Interviewer: The target is an ABM domain-containing protein from Bacteroidota: MSIYLTVVVKAKPEHQQEIKTLLYSLPELSKKEEACIEYDVHQSIDDENTFILNEKWESVDGLDLHNDQSYSKEFFASFDKLQEQPIIYRSK

The starting binder is a nanobody: QVQLVESGGGLVQAGGSLRLSCAASGFTSSIPAVAWFRRAPGKEREFVAAIEWSGGSTYYADSVKGRFTISRDHAKNTVSLQMNSLRPEDTAVYYCAALLFEIPNVAVASLYQYWGQGTRVTVSA

Predicted structure:
Amino acid sequence: MSIYLTVVVKAKPEHQQEIKTLLYSLPELSKKEEACIEYDVHQSIDDENTFILNEKWESVDGLDLHNDQSYSKEFFASFDKLQEQPIIYRSK
Amino acid sequence: QVQLVESGGGLVQAGGSLRLSCAASGFTSSIPAVAWFRRAPGKEREFVAAIEWSGGSTYYADSVKGRFTISRDHAKNTVSLQMNSLRPEDTAVYYCAALLFEIPNVAVASLYQYWGQGTRVTVSA
């Protein structure tokens, strides 16, 4: 059963460029995973510190494997550079 | 390097008690929640209990409410699960997991970013 994810990331202003670079690297890496159906990153026009990730995964197991990737863990390790913890919504 | 290490599993008779512990280390940001999940043979991961790290709010699956108590120790960076009145159907591998995202439902295993290796709990009749 596929899972659609919407993630909202708000970078601290002093870390915006670093976070932008990190987030924009994720689509190419993630799309190489067999379970990744979609992975897009957008920057808010109205608040350049805010980024929106739209992801789609084939299965829960596929998402679990994604969370174990080194680039995913690099993203998780960057959360102290964010204004708040990212918000994540699951949809179908 | 982030790590979650479970301990305290074992074999116990029905009606007995066990206390599981989860030691957390290597986190560089706040952790909204830590939870216990379990997996019995042939089944998917099942939510057991969660505790919010800063606020201390607790959440329990209906099947364990009143029997299990989740607690935390900020000084030791540990989360514990006290399991009382154990039943054979509680037999499973118990996993500690850390949630780094804000989500509306802490019971969703696929949204947890870090997982321990698991500790086996066997409850004999």

Where do they meet?

Designer: Every structure and binding outcome here is computed, not measured. Numbering runs sequentially along each chain, without an antibody scheme.

The binder's CDR3 loop sets F101 among the target's V7, F75, F76, F79, P86 and I88, a hydrophobic patch between helix and strand. Beside it, binder E102 pairs its backbone with those of target P86 and I88. Other CDR3 residues lie against target K73, F76 and R90, while CDR1 meets A77, F79, D80 and Q85.

Interviewer: Is S29G, in CDR1, a gain-of-affinity mutation?

Designer: No, it reduces predicted affinity. The serine rests against target F79 and D80, whereas the mutant cannot be placed reliably. Glycine removes that side chain and may loosen the loop. The starting design remains the parent.

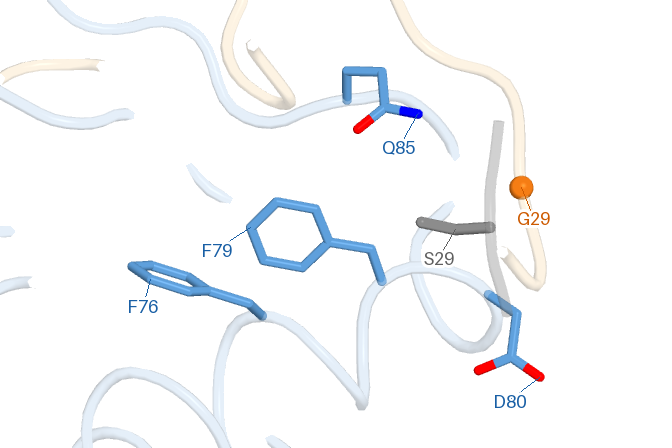
S29G is shown with the old side chain in gray, the new residue in orange, and target F76, F79, D80 and Q85 in blue. Each close-up shows one of several predicted models, with close polar atoms joined by dashes; some don't hold up in repeat predictions, and the text doesn't count them.

Interviewer: I only have budget for mutants that improve binding. Does F101I/L111E qualify?

Designer: It doesn't; predicted binding goes down. In CDR3, F101 fills the hydrophobic patch and L111 lies against target I88 and R90. No trustworthy pose emerges for the mutant. Isoleucine may fill the patch poorly, and glutamate may be unwelcome beside I88, but their effects cannot be separated.

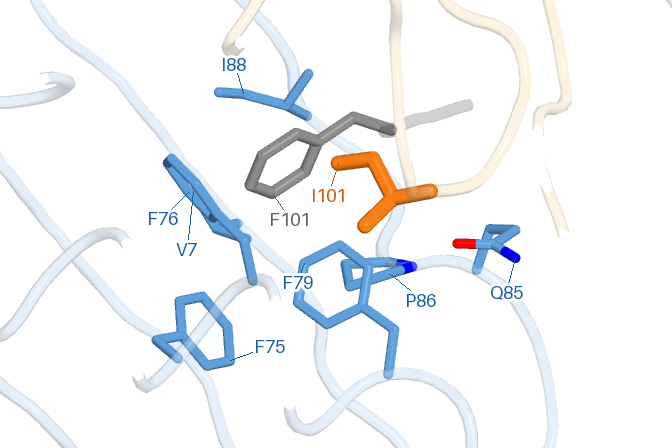
F101I is laid onto the parent's pose, among target V7, F75, F76, F79, P86 and I88.

Interviewer: How does L100W/Y114M alter the interaction?

Designer: The modelled interaction is diminished. Both CDR3 residues touch target F76 in the parent, with L100 also reaching F79 and Y114 reaching K73. The mutant's placement is uncertain, so crowding by tryptophan and loss of the tyrosine ring are only possible explanations.

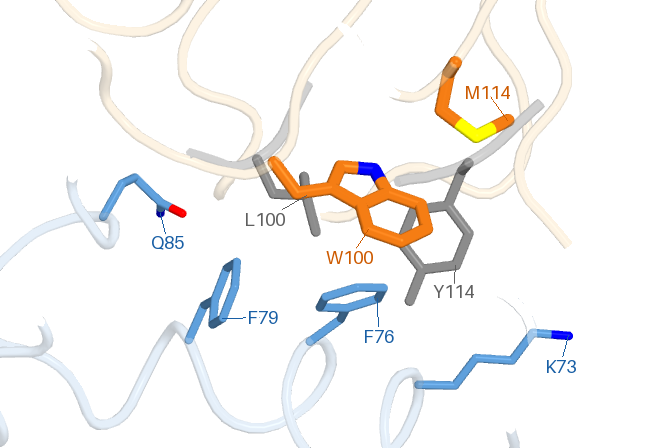
L100W/Y114M is shown with target K73, F76, F79 and Q85.

Interviewer: Does P32L, in CDR1, gain affinity?

Designer: No, computed affinity falls. Proline sits against target Q85, and with leucine there is no dependable pose to compare. The swap might alter the shape of the loop.

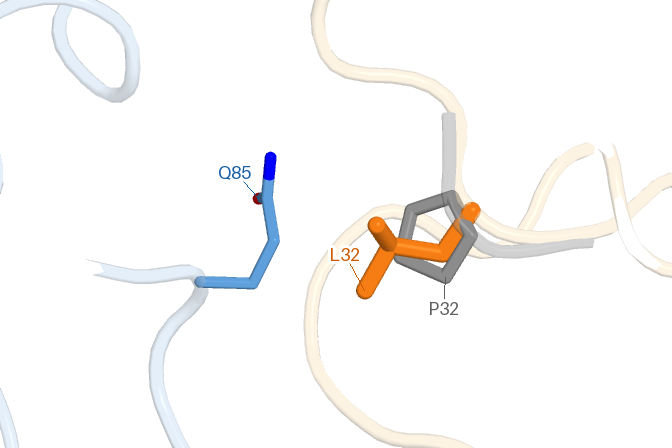
P32L is laid onto the parent's pose beside target Q85.

Interviewer: Does E102R, in CDR3, qualify as an improvement?

Designer: It qualifies; predicted binding goes up. Arginine keeps the backbone hydrogen bonds to target P86 and I88 and the contact with I87, adding a salt bridge to E84 and packing against Q85. Replacing a negative charge with a positive one near E84 probably explains the gain, although binder S30 loses a hydrogen bond to Q85. This mutant becomes the parent.

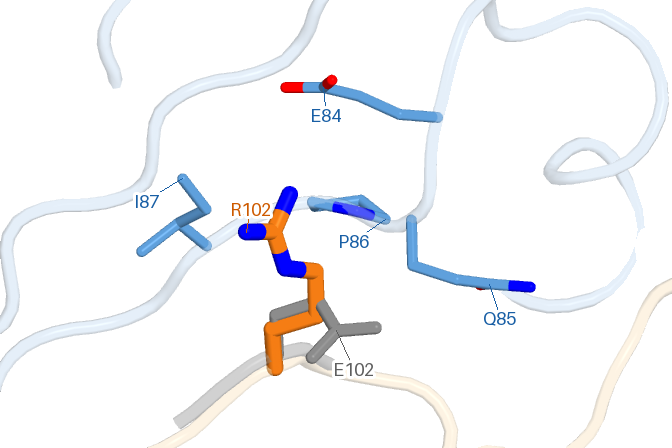
E102R is shown with target E84, Q85, P86 and I87.

Interviewer: What does Y114F do to the interaction?

Designer: It is predicted to weaken it. The binder's tyrosine leans on target K73 and F76, while the mutant has no well-defined placement. Only the hydroxyl is removed, which suggests that it matters, though the parent's contacts don't show why.

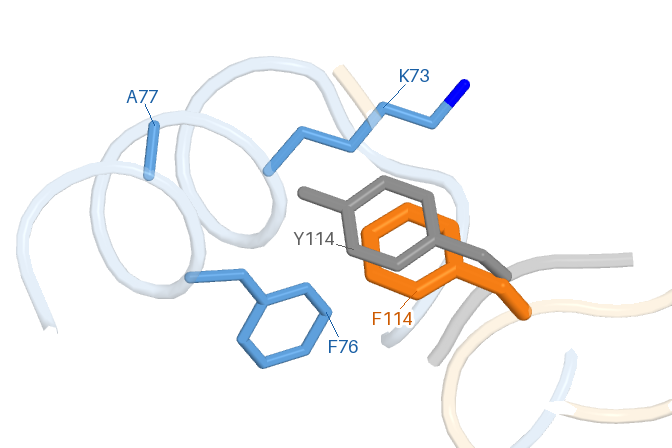
Y114F is shown with target K73, F76 and A77.

Interviewer: Is L111S/Y114F a gain-of-affinity pair?

Designer: No, it lowers expected affinity, and the pose is again uncertain. Serine offers little nonpolar surface to replace leucine against target I88 and R90. But Y114F is unfavorable alone, so all this shows of L111S is that it fails to rescue it.

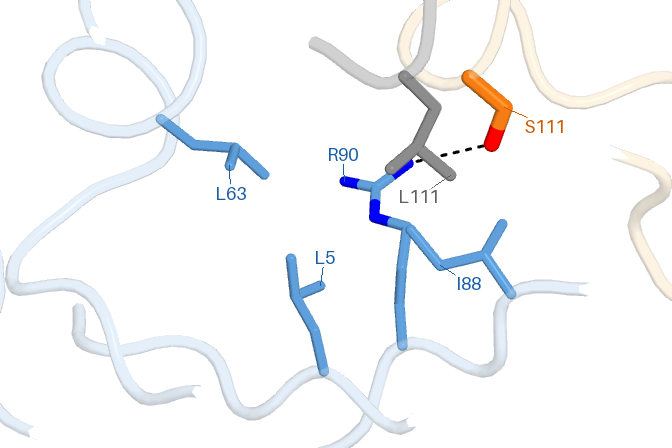
L111S is shown with target L5, L63, I88 and R90.

Interviewer: Does A109S earn a place in my budget?

Designer: It doesn't; predicted binding is about flat. Neither alanine nor serine at this CDR3 position keeps in contact with the target, so the hydroxyl presumably has no partner there. The parent still carries only E102R.

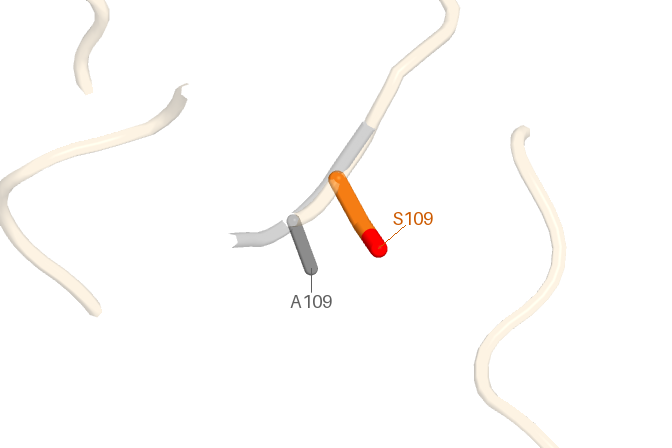
A109S is shown with no target residue near enough to draw.

Interviewer: How does P32S/L111A alter the interaction?

Designer: The modelled interaction is enhanced. Serine meets target Q85 as proline does, while alanine gives up I88 and only grazes R90. CDR1 contacts shift: binder F27 gains target A77, and binder S30 touches F79 and hydrogen-bonds to the F76 backbone. Meanwhile binder T28 loses its hydrogen bond to A77, and binder L100 and V108 leave F79 and R90, respectively. A better-seated CDR1 may outweigh those losses, but neither mutation can take the credit alone. Both are carried forward.

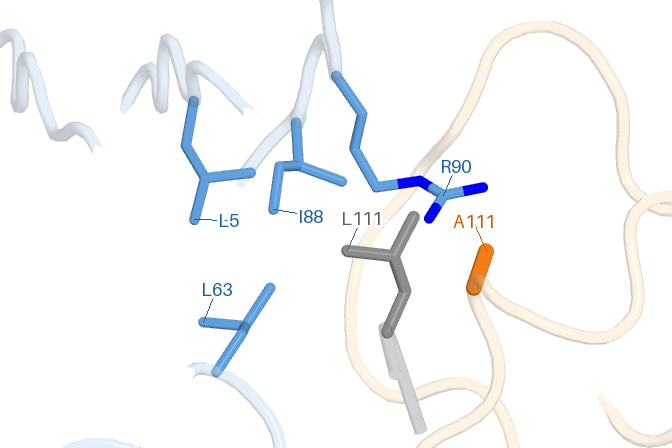
L111A is shown with target L5, L63, I88 and R90.

Interviewer: Is S32Y a gain-of-affinity mutation?

Designer: Yes, predicted affinity improves. Tyrosine also lies against target Q85, and its flat ring may cover the glutamine better. Size alone is an unlikely reason, given leucine's result in the starting design. Elsewhere, binder F101 regains target F75, and binder L100 loses a backbone hydrogen bond to Q85. Y32 joins the parent.

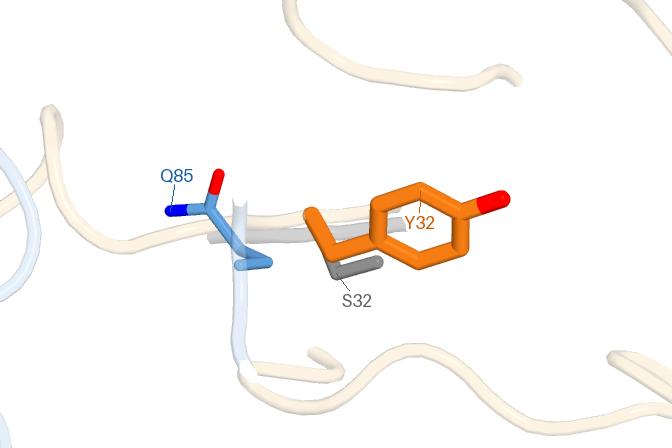
S32Y is shown beside target Q85.

Interviewer: Does I103W, in CDR3, make the cut?

Designer: It doesn't; computed binding drops sharply. Isoleucine only brushes target I88, whereas tryptophan presses against I88, Y89 and R90. Binder Q113 and Y114 also gain target F76, and the L100 backbone bond to Q85 returns. These contacts don't explain the loss, but they show that touching more of the target need not help.

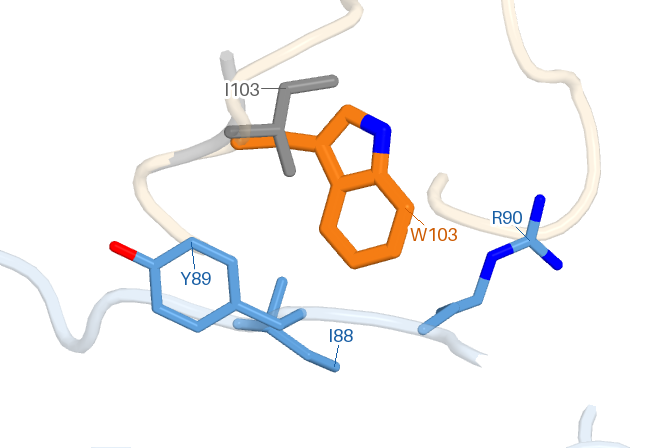
I103W is shown with target I88, Y89 and R90.

Interviewer: How does L100Q change the interaction?

Designer: It is greatly diminished in the prediction. Glutamine still touches target F76 and adds a backbone hydrogen bond to Q85, but binder S30 loses its bond to the F76 backbone. A polar amide is probably a poorer neighbor than leucine for that aromatic ring.

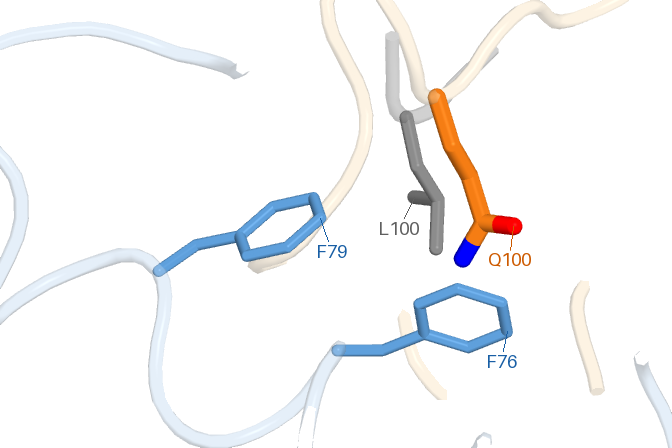
L100Q is shown with target F76 and F79.

Interviewer: Does Y32S/S110G raise affinity?

Designer: No, it reduces predicted affinity. Binder residue 32 still meets target Q85, and in CDR3 glycine uses its backbone to keep a hydrogen bond to target R90. Undoing the favorable tyrosine could account for the decline, leaving glycine's part unclear.

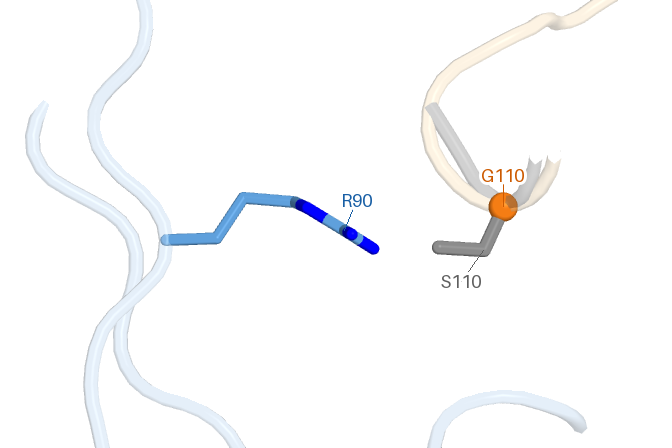
S110G is shown beside target R90.

Interviewer: Is S29L/Y32S worth funding?

Designer: It isn't; expected binding goes down. Binder S29 skims target D80 and Q85, but leucine finds no lasting contact. S32 stays against Q85, while binder Q1 loses its hydrogen bond to K73 and binder F27 leaves F76 and A77. Leucine may disturb CDR1, though losing the tyrosine is itself a cost.

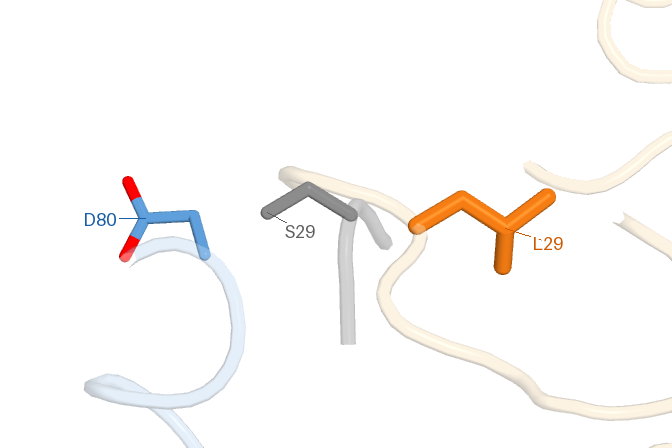
S29L is shown beside target D80.

Interviewer: And how does S29L/S110G affect the interaction?

Designer: The predicted interaction is greatly diminished. Leucine again has no steady partner, and glycine only grazes target R90, without the hydrogen bond. Binder I31 and W53 now reach target F79, and W53 also L82, suggesting a shifted pose. Binder Q1 and F27 lose the same contacts in both S29L mutants, which hints at leucine's role, but neither mutation is isolated.

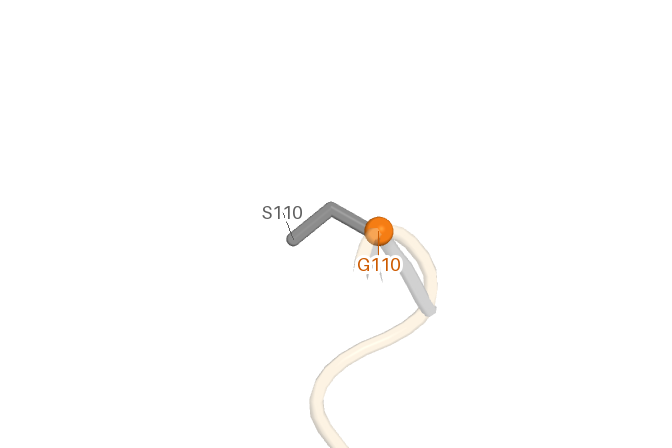
S110G is shown with the parent laid onto the mutant's pose and no target residue near enough to draw.

Interviewer: Is Q113P, in CDR3, a gain-of-affinity mutation?

Designer: No, modelled affinity falls. Glutamine lightly touches target N67; proline makes no consistent contact, and binder F27 loses target F76 and A77. Proline's backbone constraint may be felt across neighboring loops.

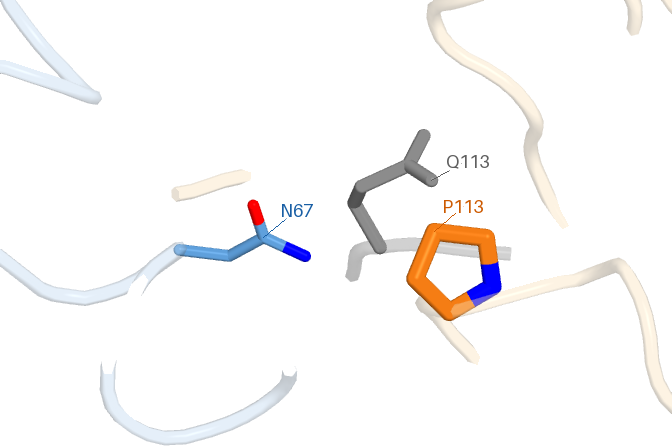
Q113P is shown beside target N67.

Interviewer: Which design comes out best?

Designer: P32Y/E102R/L111A, which is predicted to bind far better than the start, with moderate confidence in its interface: QVQLVESGGGLVQAGGSLRLSCAASGFTSSIYAVAWFRRAPGKEREFVAAIEWSGGSTYYADSVKGRFTISRDHAKNTVSLQMNSLRPEDTAVYYCAALLFRIPNVAVASAYQYWGQGTRVTVSA

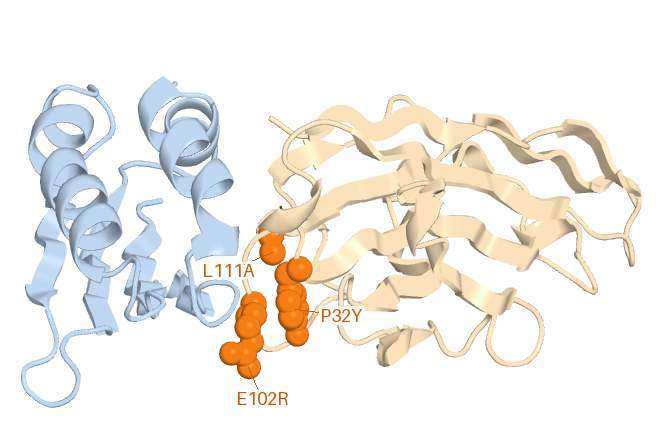
The final complex is shown with the target in pale blue, the binder in pale orange, and the side chains of P32Y/E102R/L111A as orange spheres.

Interviewer: What does this target want from a binder?

Designer: The predictions favor a hydrophobic center in CDR3, with leucine at 100 against target F76 and phenylalanine at 101 in the patch around F75, F76 and F79. Beside these, they favor arginine at 102, pairing its backbone with target P86 and I88 and its charge with E84. In CDR1, they prefer tyrosine at 32 against target Q85, with binder F27 and S30 along the target's helix. At the edges, binder Q1 and S110 hydrogen-bond to target K73 and R90, respectively. Alanine at 111 is supported only as part of a pair.

On the binder, they disfavor glutamine at 100, tryptophan at 103, glycine at 29, leucine at 32, proline at 113 and phenylalanine at 114. Leucine at 29 and glycine at 110 are also suspect, though seen only in double mutants. Positions that hardly touch this target, such as 103 and 113, are not necessarily free to change.